The binder covered a mostly helical surface of chorismate mutase from Synechococcales, where a nonpolar patch of leucine, alanine, proline, valine and methionine side chains was bordered by arginines and other polar residues.

Target sequence, possibly a single domain of the enzyme: MAVELKDRVIDDLRACRSRADLVALDERMAVDHRDKPLHRVICEALRDRTIAPVEAARWLATLMDHRNQQLTACLNLTCQV

Starting minibinder, 79 residues: SKEALKEEARALAEIEDVEVLFVGGYNAIKAFLILMGEPKPGPEPNERELKKLAKGMSEDQREFIKELMKRMAEALEAQ

In silico complex, binder last:
Amino acid sequence: MAVELKDRVIDDLRACRSRADLVALDERMAVDHRDKPLHRVICEALRDRTIAPVEAARWLATLMDHRNQQLTACLNLTCQV
Amino acid sequence: SKEALKEEARALAEIEDVEVLFVGGYNAIKAFLILMGEPKPGPEPNERELKKLAKGMSEDQREFIKELMKRMAEALEAQ
Repeated sequence: MAVELKDRVIDDLRACRSRADLVALDERMAVDHRDKPLHRVICEALRDRTIAPVEAARWLATLMDHRNQQLTACLNLTCQV
Repeated sequence: SKEALKEEARALAEIEDVEVLFVGGYNAIKAFLILMGEPKPGPEPNERELKKLAKGMSEDQREFIKELMKRMAEALEAQ
């Protein structure tokens, strides 16, 4: 059920201790639940107050920092995507 | 300051410009984390690269940033 998936994903998010953990979770969601990406799950949880804004802010800042570093590497023509 | 960030977050929640929302939202998020006593944020962002990332922003990501702006403003008001 969507509610049970959301709760599990939030537990997994809270268990992340590093950028690598969060990136791995994001990638896993893209494979397992193509129609419900991690951003959507976090947004729904934020909207219904399951998570605090500081949690969501930390997660989003980490993901954005990761994407920024990947884009920089891509511009050096070594990136695979 | 808290009041300035609260006002900015509320304004960003109403922004339709994708680049303004993304770049402004990222800066607001980092300021929020600093005010909430979080560790120093990561390296300074490349704003030109952030604008490039904004071009690929999905509707889900846009809604997420807007919702986060609303909730950040609520949290700052409650203090």

All structures and outcomes described here were predicted by computation, and none was measured in an experiment.

In the starting design, binder helix 2 lay along the target from P53 to D65, helix 3 met target R67, N68 and L71, and helix 4 covered the region from target H39 to L60. Each variant was made from the running best and compared with it, and its changes were carried forward only if it ranked higher.

## Variant 1: L68I and E74R

Together, L68I and E74R ranked worse than the starting design. In helix 4, binder L68 had rested against target L46, P53, A56 and A57, whereas isoleucine reached L46 and L60. Binder E74 had formed a salt bridge with target R49, and arginine put a like charge there instead. Either altered packing or repulsion could have contributed.

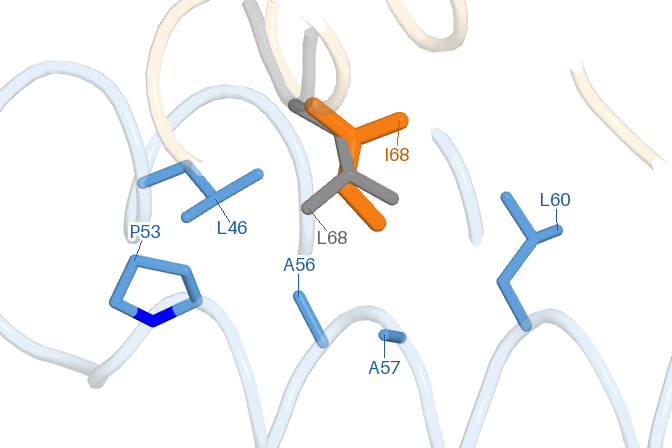
L68I, with the old side chain in gray, the new one in orange, and target L46, P53, A56, A57 and L60 in blue. Dashes in these pictures mark polar contacts in a single prediction; the text counts only contacts that most of the models share.

## Variant 2: L33V

L33V left the ranking about the same. Like leucine, the shorter valine at this helix 2 position touched target A57 and R58, suggesting that the extra reach of leucine mattered little.

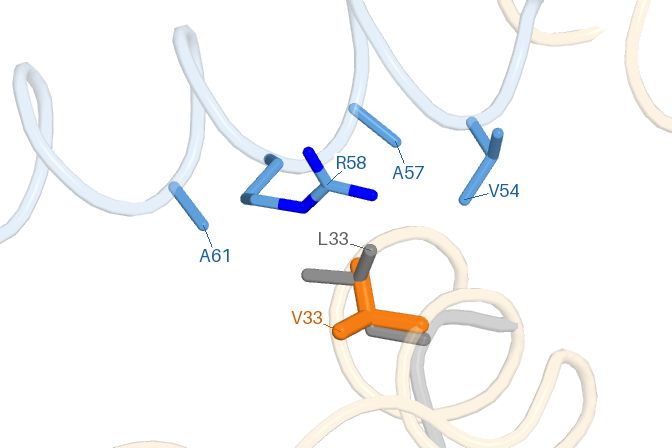
L33V beside target V54, A57, R58 and A61.

## Variant 3: I29F and E74L

The pair I29F and E74L was predicted to diminish binding greatly. Binder I29 in helix 2 had packed against target A57 and L60, while binder E74 had paired with target R49. The variant added bulk at one site and removed a charge at the other, but it could not be placed reliably on the target, and the cause remained unresolved.

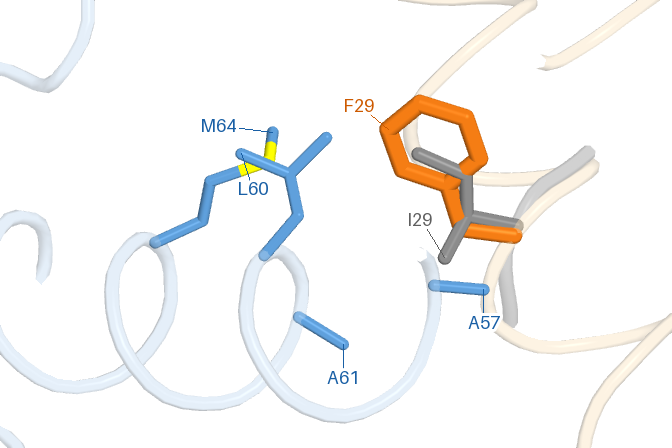
I29F with target A57, L60, A61 and M64.

## Variant 4: E67W

Computed binding was essentially unchanged by E67W. The helix 4 glutamate had lain against target C43, L46 and R47 and formed a salt bridge with R47. Tryptophan still touched C43 and R47, so the salt bridge appeared dispensable, or replaceable by nonpolar packing.

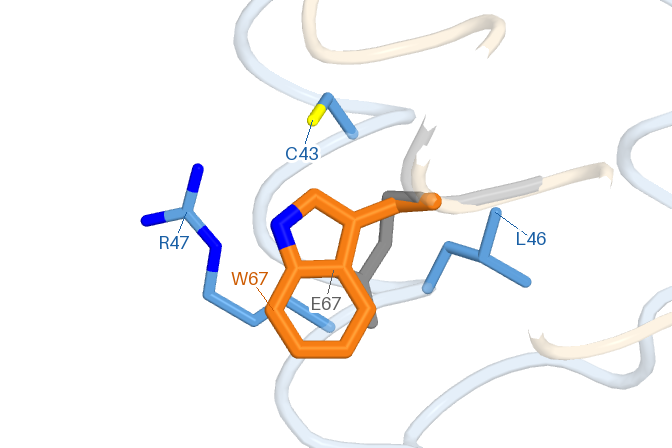
E67W near target C43, L46 and R47.

## Variant 5: R71W

R71W made a far poorer predicted binder. Although close to the like charge of target R49, this helix 4 arginine had hydrogen-bonded to the backbone of target L46 and packed against L46, R49 and P53. No dependable binding arrangement emerged with tryptophan, whose broad, rigid ring may have suited the site less well than a flexible, charged chain.

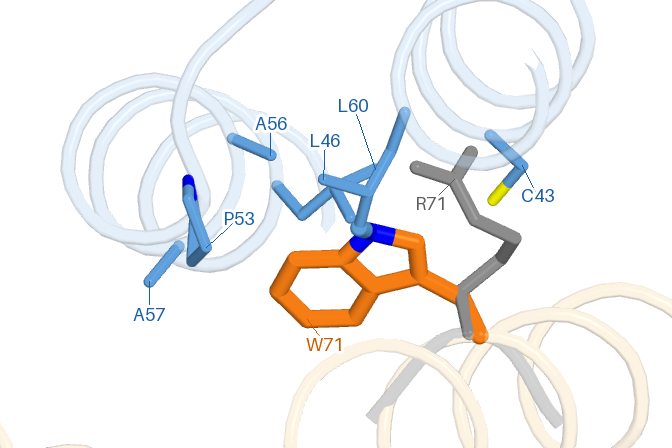
R71W, with the old binder laid onto the new pose, among target C43, L46, P53, A56, A57 and L60.

## Variant 6: F22L and R71K

With F22L and R71K, the design ranked about level with the running best. Leucine at position 22 in helix 2 preserved the contact with target M64. Lysine stayed against target L46 and P53 and near R49, but lacked the hydrogen bond to the L46 backbone. A long, flexible, positive side chain thus seemed adequate without that bond.

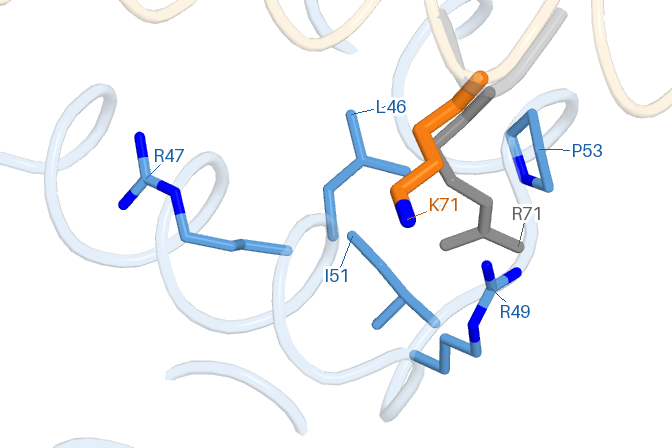
R71K with target L46, R47, R49, I51 and P53.

## Variant 7: F32M

Computed binding went down sharply with F32M. The helix 2 phenylalanine had covered target P53, V54 and A57, and the methionine variant had no well-defined position on the target. Both residues are nonpolar, so the shape and rigidity of the ring probably mattered.

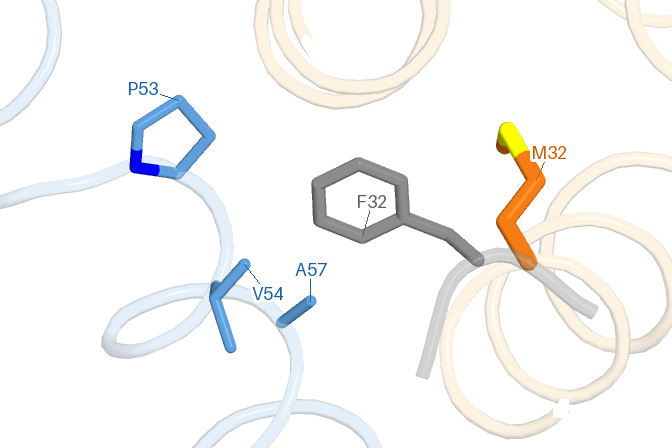
F32M beside target P53, V54 and A57.

## Variant 8: I29L

I29L had no clear effect on the ranking. The side chain kept its contact with target L60 and exchanged A57 for A61, one helical turn along. Trading one alanine surface for another plausibly gave equivalent nonpolar packing.

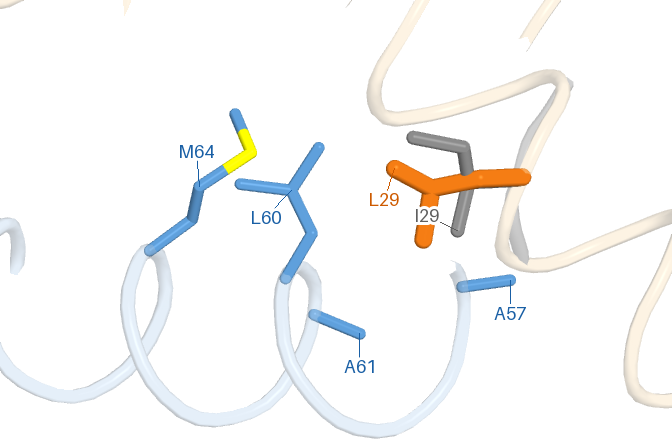
I29L near target A57, L60, A61 and M64.

## Variant 9: L68H

L68H ranked far lower than the running best. Leucine had occupied the nonpolar patch formed by target L46, P53, A56 and A57. With histidine, the modelled complex was too uncertain to assign contacts, but burying a polar ring among those side chains would probably be costly.

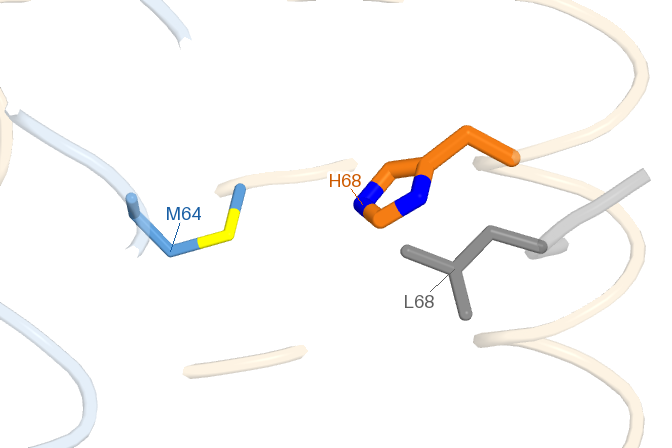
L68H, with the old binder laid onto the new pose and target M64 drawn.

## Variant 10: R71P

A large drop in predicted binding followed R71P. Proline touched only target P53, giving up the packing against L46 and R49 and the hydrogen bond to the L46 backbone. Binder E67 also lost its packing against target L46 and R47. Proline is short and lacks a backbone amide hydrogen, so it may also have distorted helix 4.

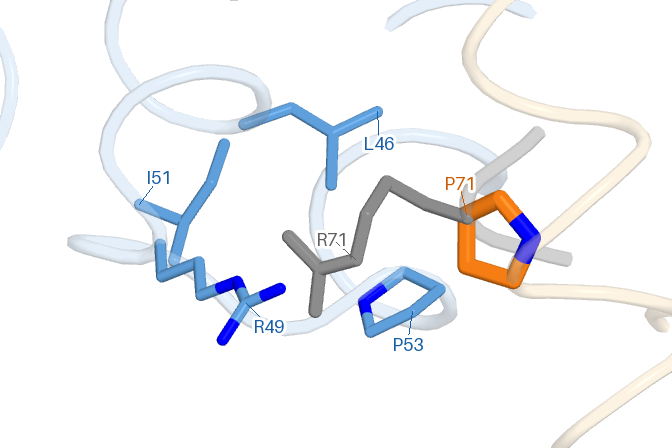
R71P with target L46, R49, I51 and P53.

## Variant 11: Q61I

Q61I was predicted neither to boost nor to diminish binding appreciably. At this helix 4 position, glutamine and isoleucine both leaned on target H39, and a more nonpolar contact offered no evident advantage. The starting design remained the running best.

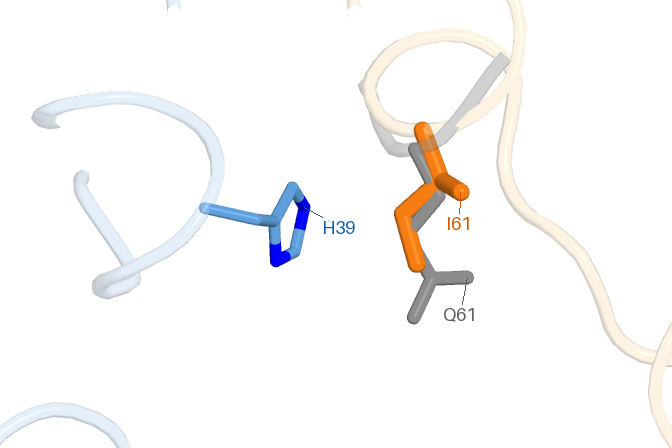
Q61I beside target H39.

## Variant 12: L53Q

L53Q ranked higher and became the running best. In helix 3, glutamine retained the packing of leucine against target R67, N68 and L71 while adding hydrogen bonds to N68 and the backbone of M64. The backbone of binder N46 also bonded to target N68, and binder E49 reached target L75. An amide, able to donate and accept hydrogen bonds, likely matched this partly polar surface better than leucine did.

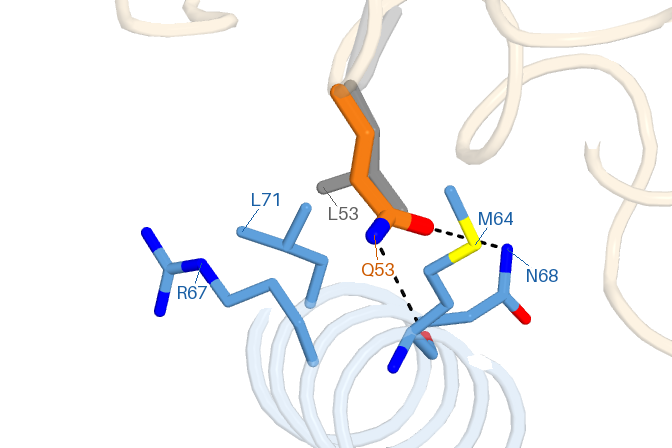
L53Q among target M64, R67, N68 and L71.

## Variant 13: P39I and E67L

Adding P39I and E67L was predicted to boost binding, and both were carried forward with L53Q. Binder loop position 39 made no consistent target contact before or after. Binder L67 packed against target L46 and R47, without the C43 contact or R47 salt bridge of glutamate. Binder R71 gained a hydrogen bond to the target R47 backbone, while binder Q53 lost its bond to target N68 and binder D60 its packing against target R40. Leucine may have suited the nonpolar surface around target L46, but an indirect effect of the loop change could not be excluded.

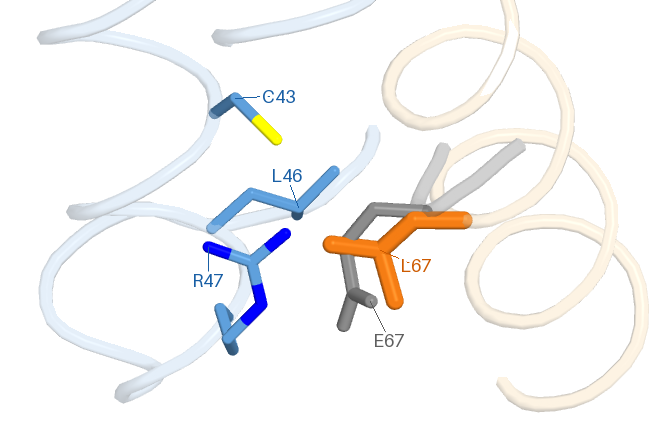
E67L with target C43, L46 and R47.

## Variant 14: E49A

Computed binding went up with E49A, which joined the running best. The helix 3 glutamate had touched target L71 and L75, and alanine kept only L71. However, binder I29 now reached target M64, binder N46 met target T72, and binder Q53 regained its hydrogen bond to target N68. Removing a charged side chain from beside the leucines may have let neighboring residues settle more closely.

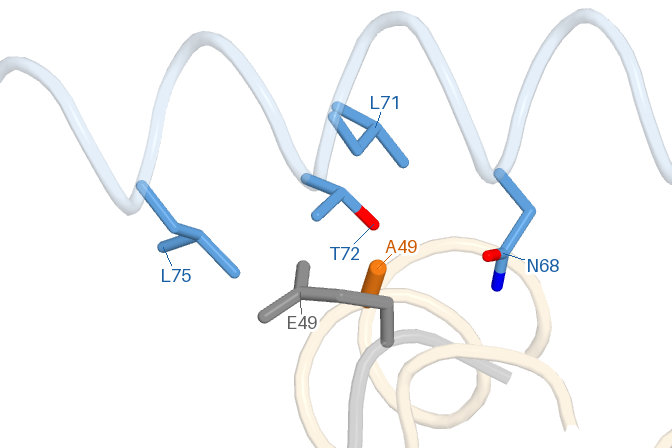
E49A near target N68, L71, T72 and L75.

## Variant 15: Q61E

The ranking held about steady with Q61E. Glutamate lay against target H39 as glutamine had. Together with the isoleucine variant, this suggested a contact largely indifferent to polarity or negative charge.

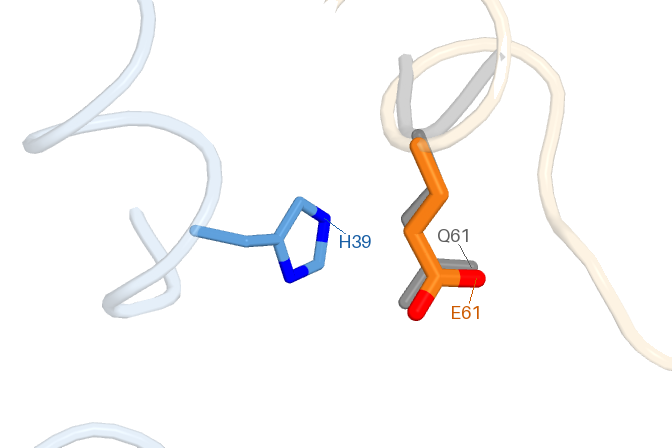
Q61E beside target H39.

## Variant 16: I29Y and A75L

Combining I29Y with A75L gave a comparable predicted binder. Tyrosine contacted target L60 and A61, where isoleucine had met A57, L60 and M64. In helix 4, binder L75 packed against target P53, which alanine had only grazed. Binder M36 gained target V54, but binder I65 lost target M64 and binder L68 lost target A56, so gains and losses may have cancelled. An aromatic ring at position 29 was tolerated in this setting.

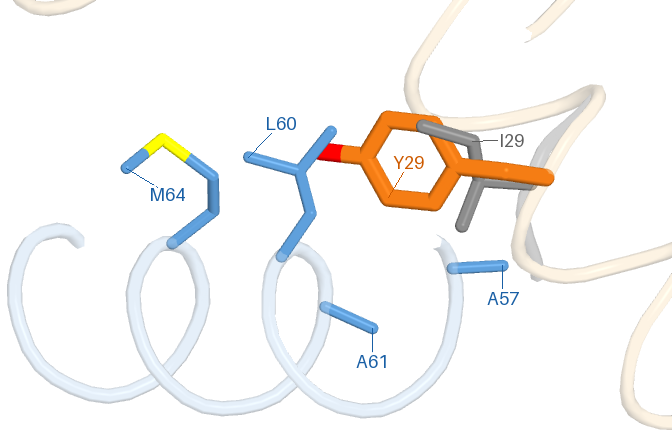
I29Y with target A57, L60, A61 and M64.

## Variant 17: I34R and F64L

I34R and F64L together made little difference to computed binding. Position 34 in helix 2 had no lasting target contact with either residue. In helix 4, binder L64 kept the contacts of phenylalanine with target H39, I42, C43 and L60 but not L46, and binder D60 gained packing against target H39 and R40. A smaller nonpolar residue apparently covered enough of this patch.

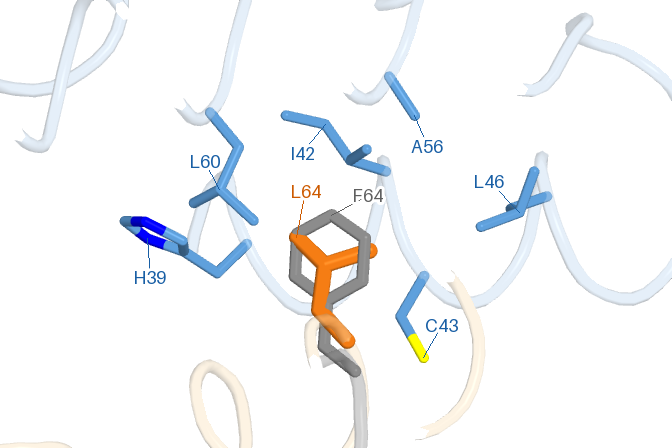
F64L among target H39, I42, C43, L46, A56 and L60.

## Variant 18: L33G and E74D

The variant carrying L33G and E74D ranked on a par with the running best. Glycine gave up the packing against target A57 and R58, and the shorter aspartate did not sustain the salt bridge with target R49. Binder E38 also stopped packing against target R58. New contacts from binder M36 to target V54 and from binder I39 to target R58 may have compensated, or the lost ones may have contributed little.

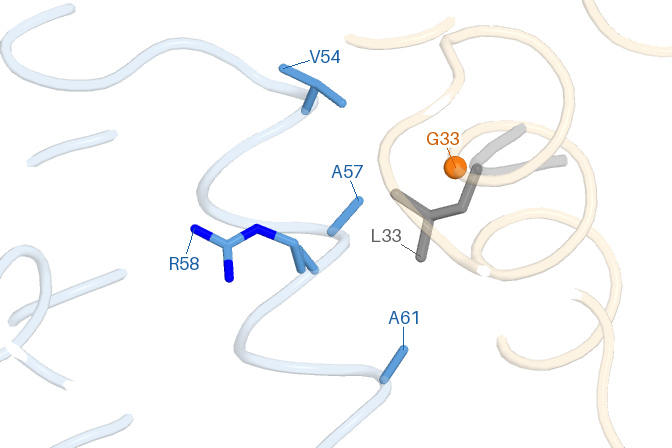
L33G near target V54, A57, R58 and A61.

## Variant 19: L68F

L68F was a poorer predicted binder than the running best. Phenylalanine kept the contacts with target L46, P53, A56 and A57 and added L60, while binder D60 bonded to target H39 and binder A75 met target P53. However, binder I29, F64 and I65 lost their packing against target L60, L46 and M64, respectively. The larger ring probably crowded its neighbors away from the target.

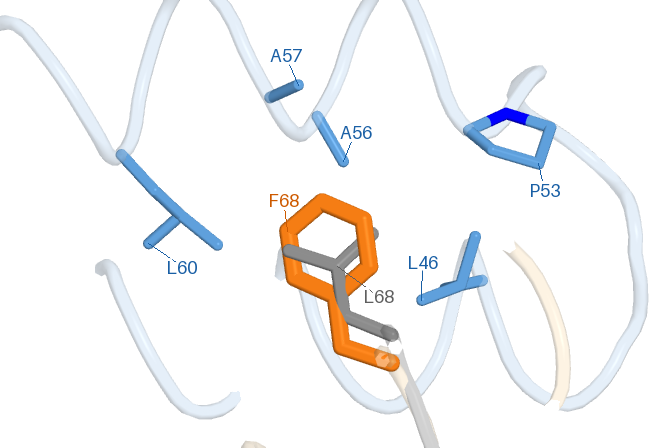
L68F with target L46, P53, A56, A57 and L60.

## Final design and target preferences

The best design overall carried P39I, E49A, L53Q and E67L. It ranked far higher than the start, and its interface was predicted with confidence.

Final sequence: SKEALKEEARALAEIEDVEVLFVGGYNAIKAFLILMGEIKPGPEPNERALKKQAKGMSEDQREFIKLLMKRMAEALEAQ

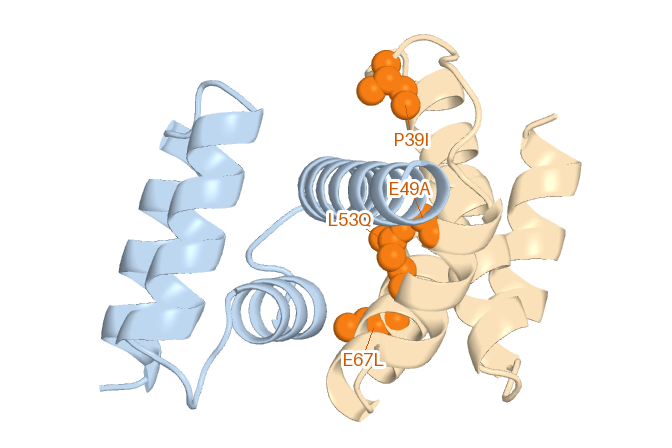
The final complex, with the target in pale blue, the binder in pale orange, and side chains that differ from the start as orange spheres.

The predictions favored a nonpolar center built from binder positions 29, 32, 64 and 68. Within it, they preferred phenylalanine at 32 over target P53, V54 and A57, and leucine at 68 against target L46, P53, A56 and A57, while 29 and 64 also accepted leucine. Beside this center, they favored arginine or lysine at binder position 71. Along helix 3, they preferred a hydrogen-bonding glutamine at 53, facing target M64 and N68, and a small alanine at 49. Leucine at binder position 67 was favored jointly with isoleucine at 39.

Binder positions 22, 33 and 61 tolerated the substitutions tried, and the salt bridges from 67 and 74 appeared dispensable. The predictions argued against methionine at 32, a polar or larger ring at 68, and tryptophan or proline at 71. They also disfavored L68I with E74R and I29F with E74L, although neither pair was separated into its individual effects.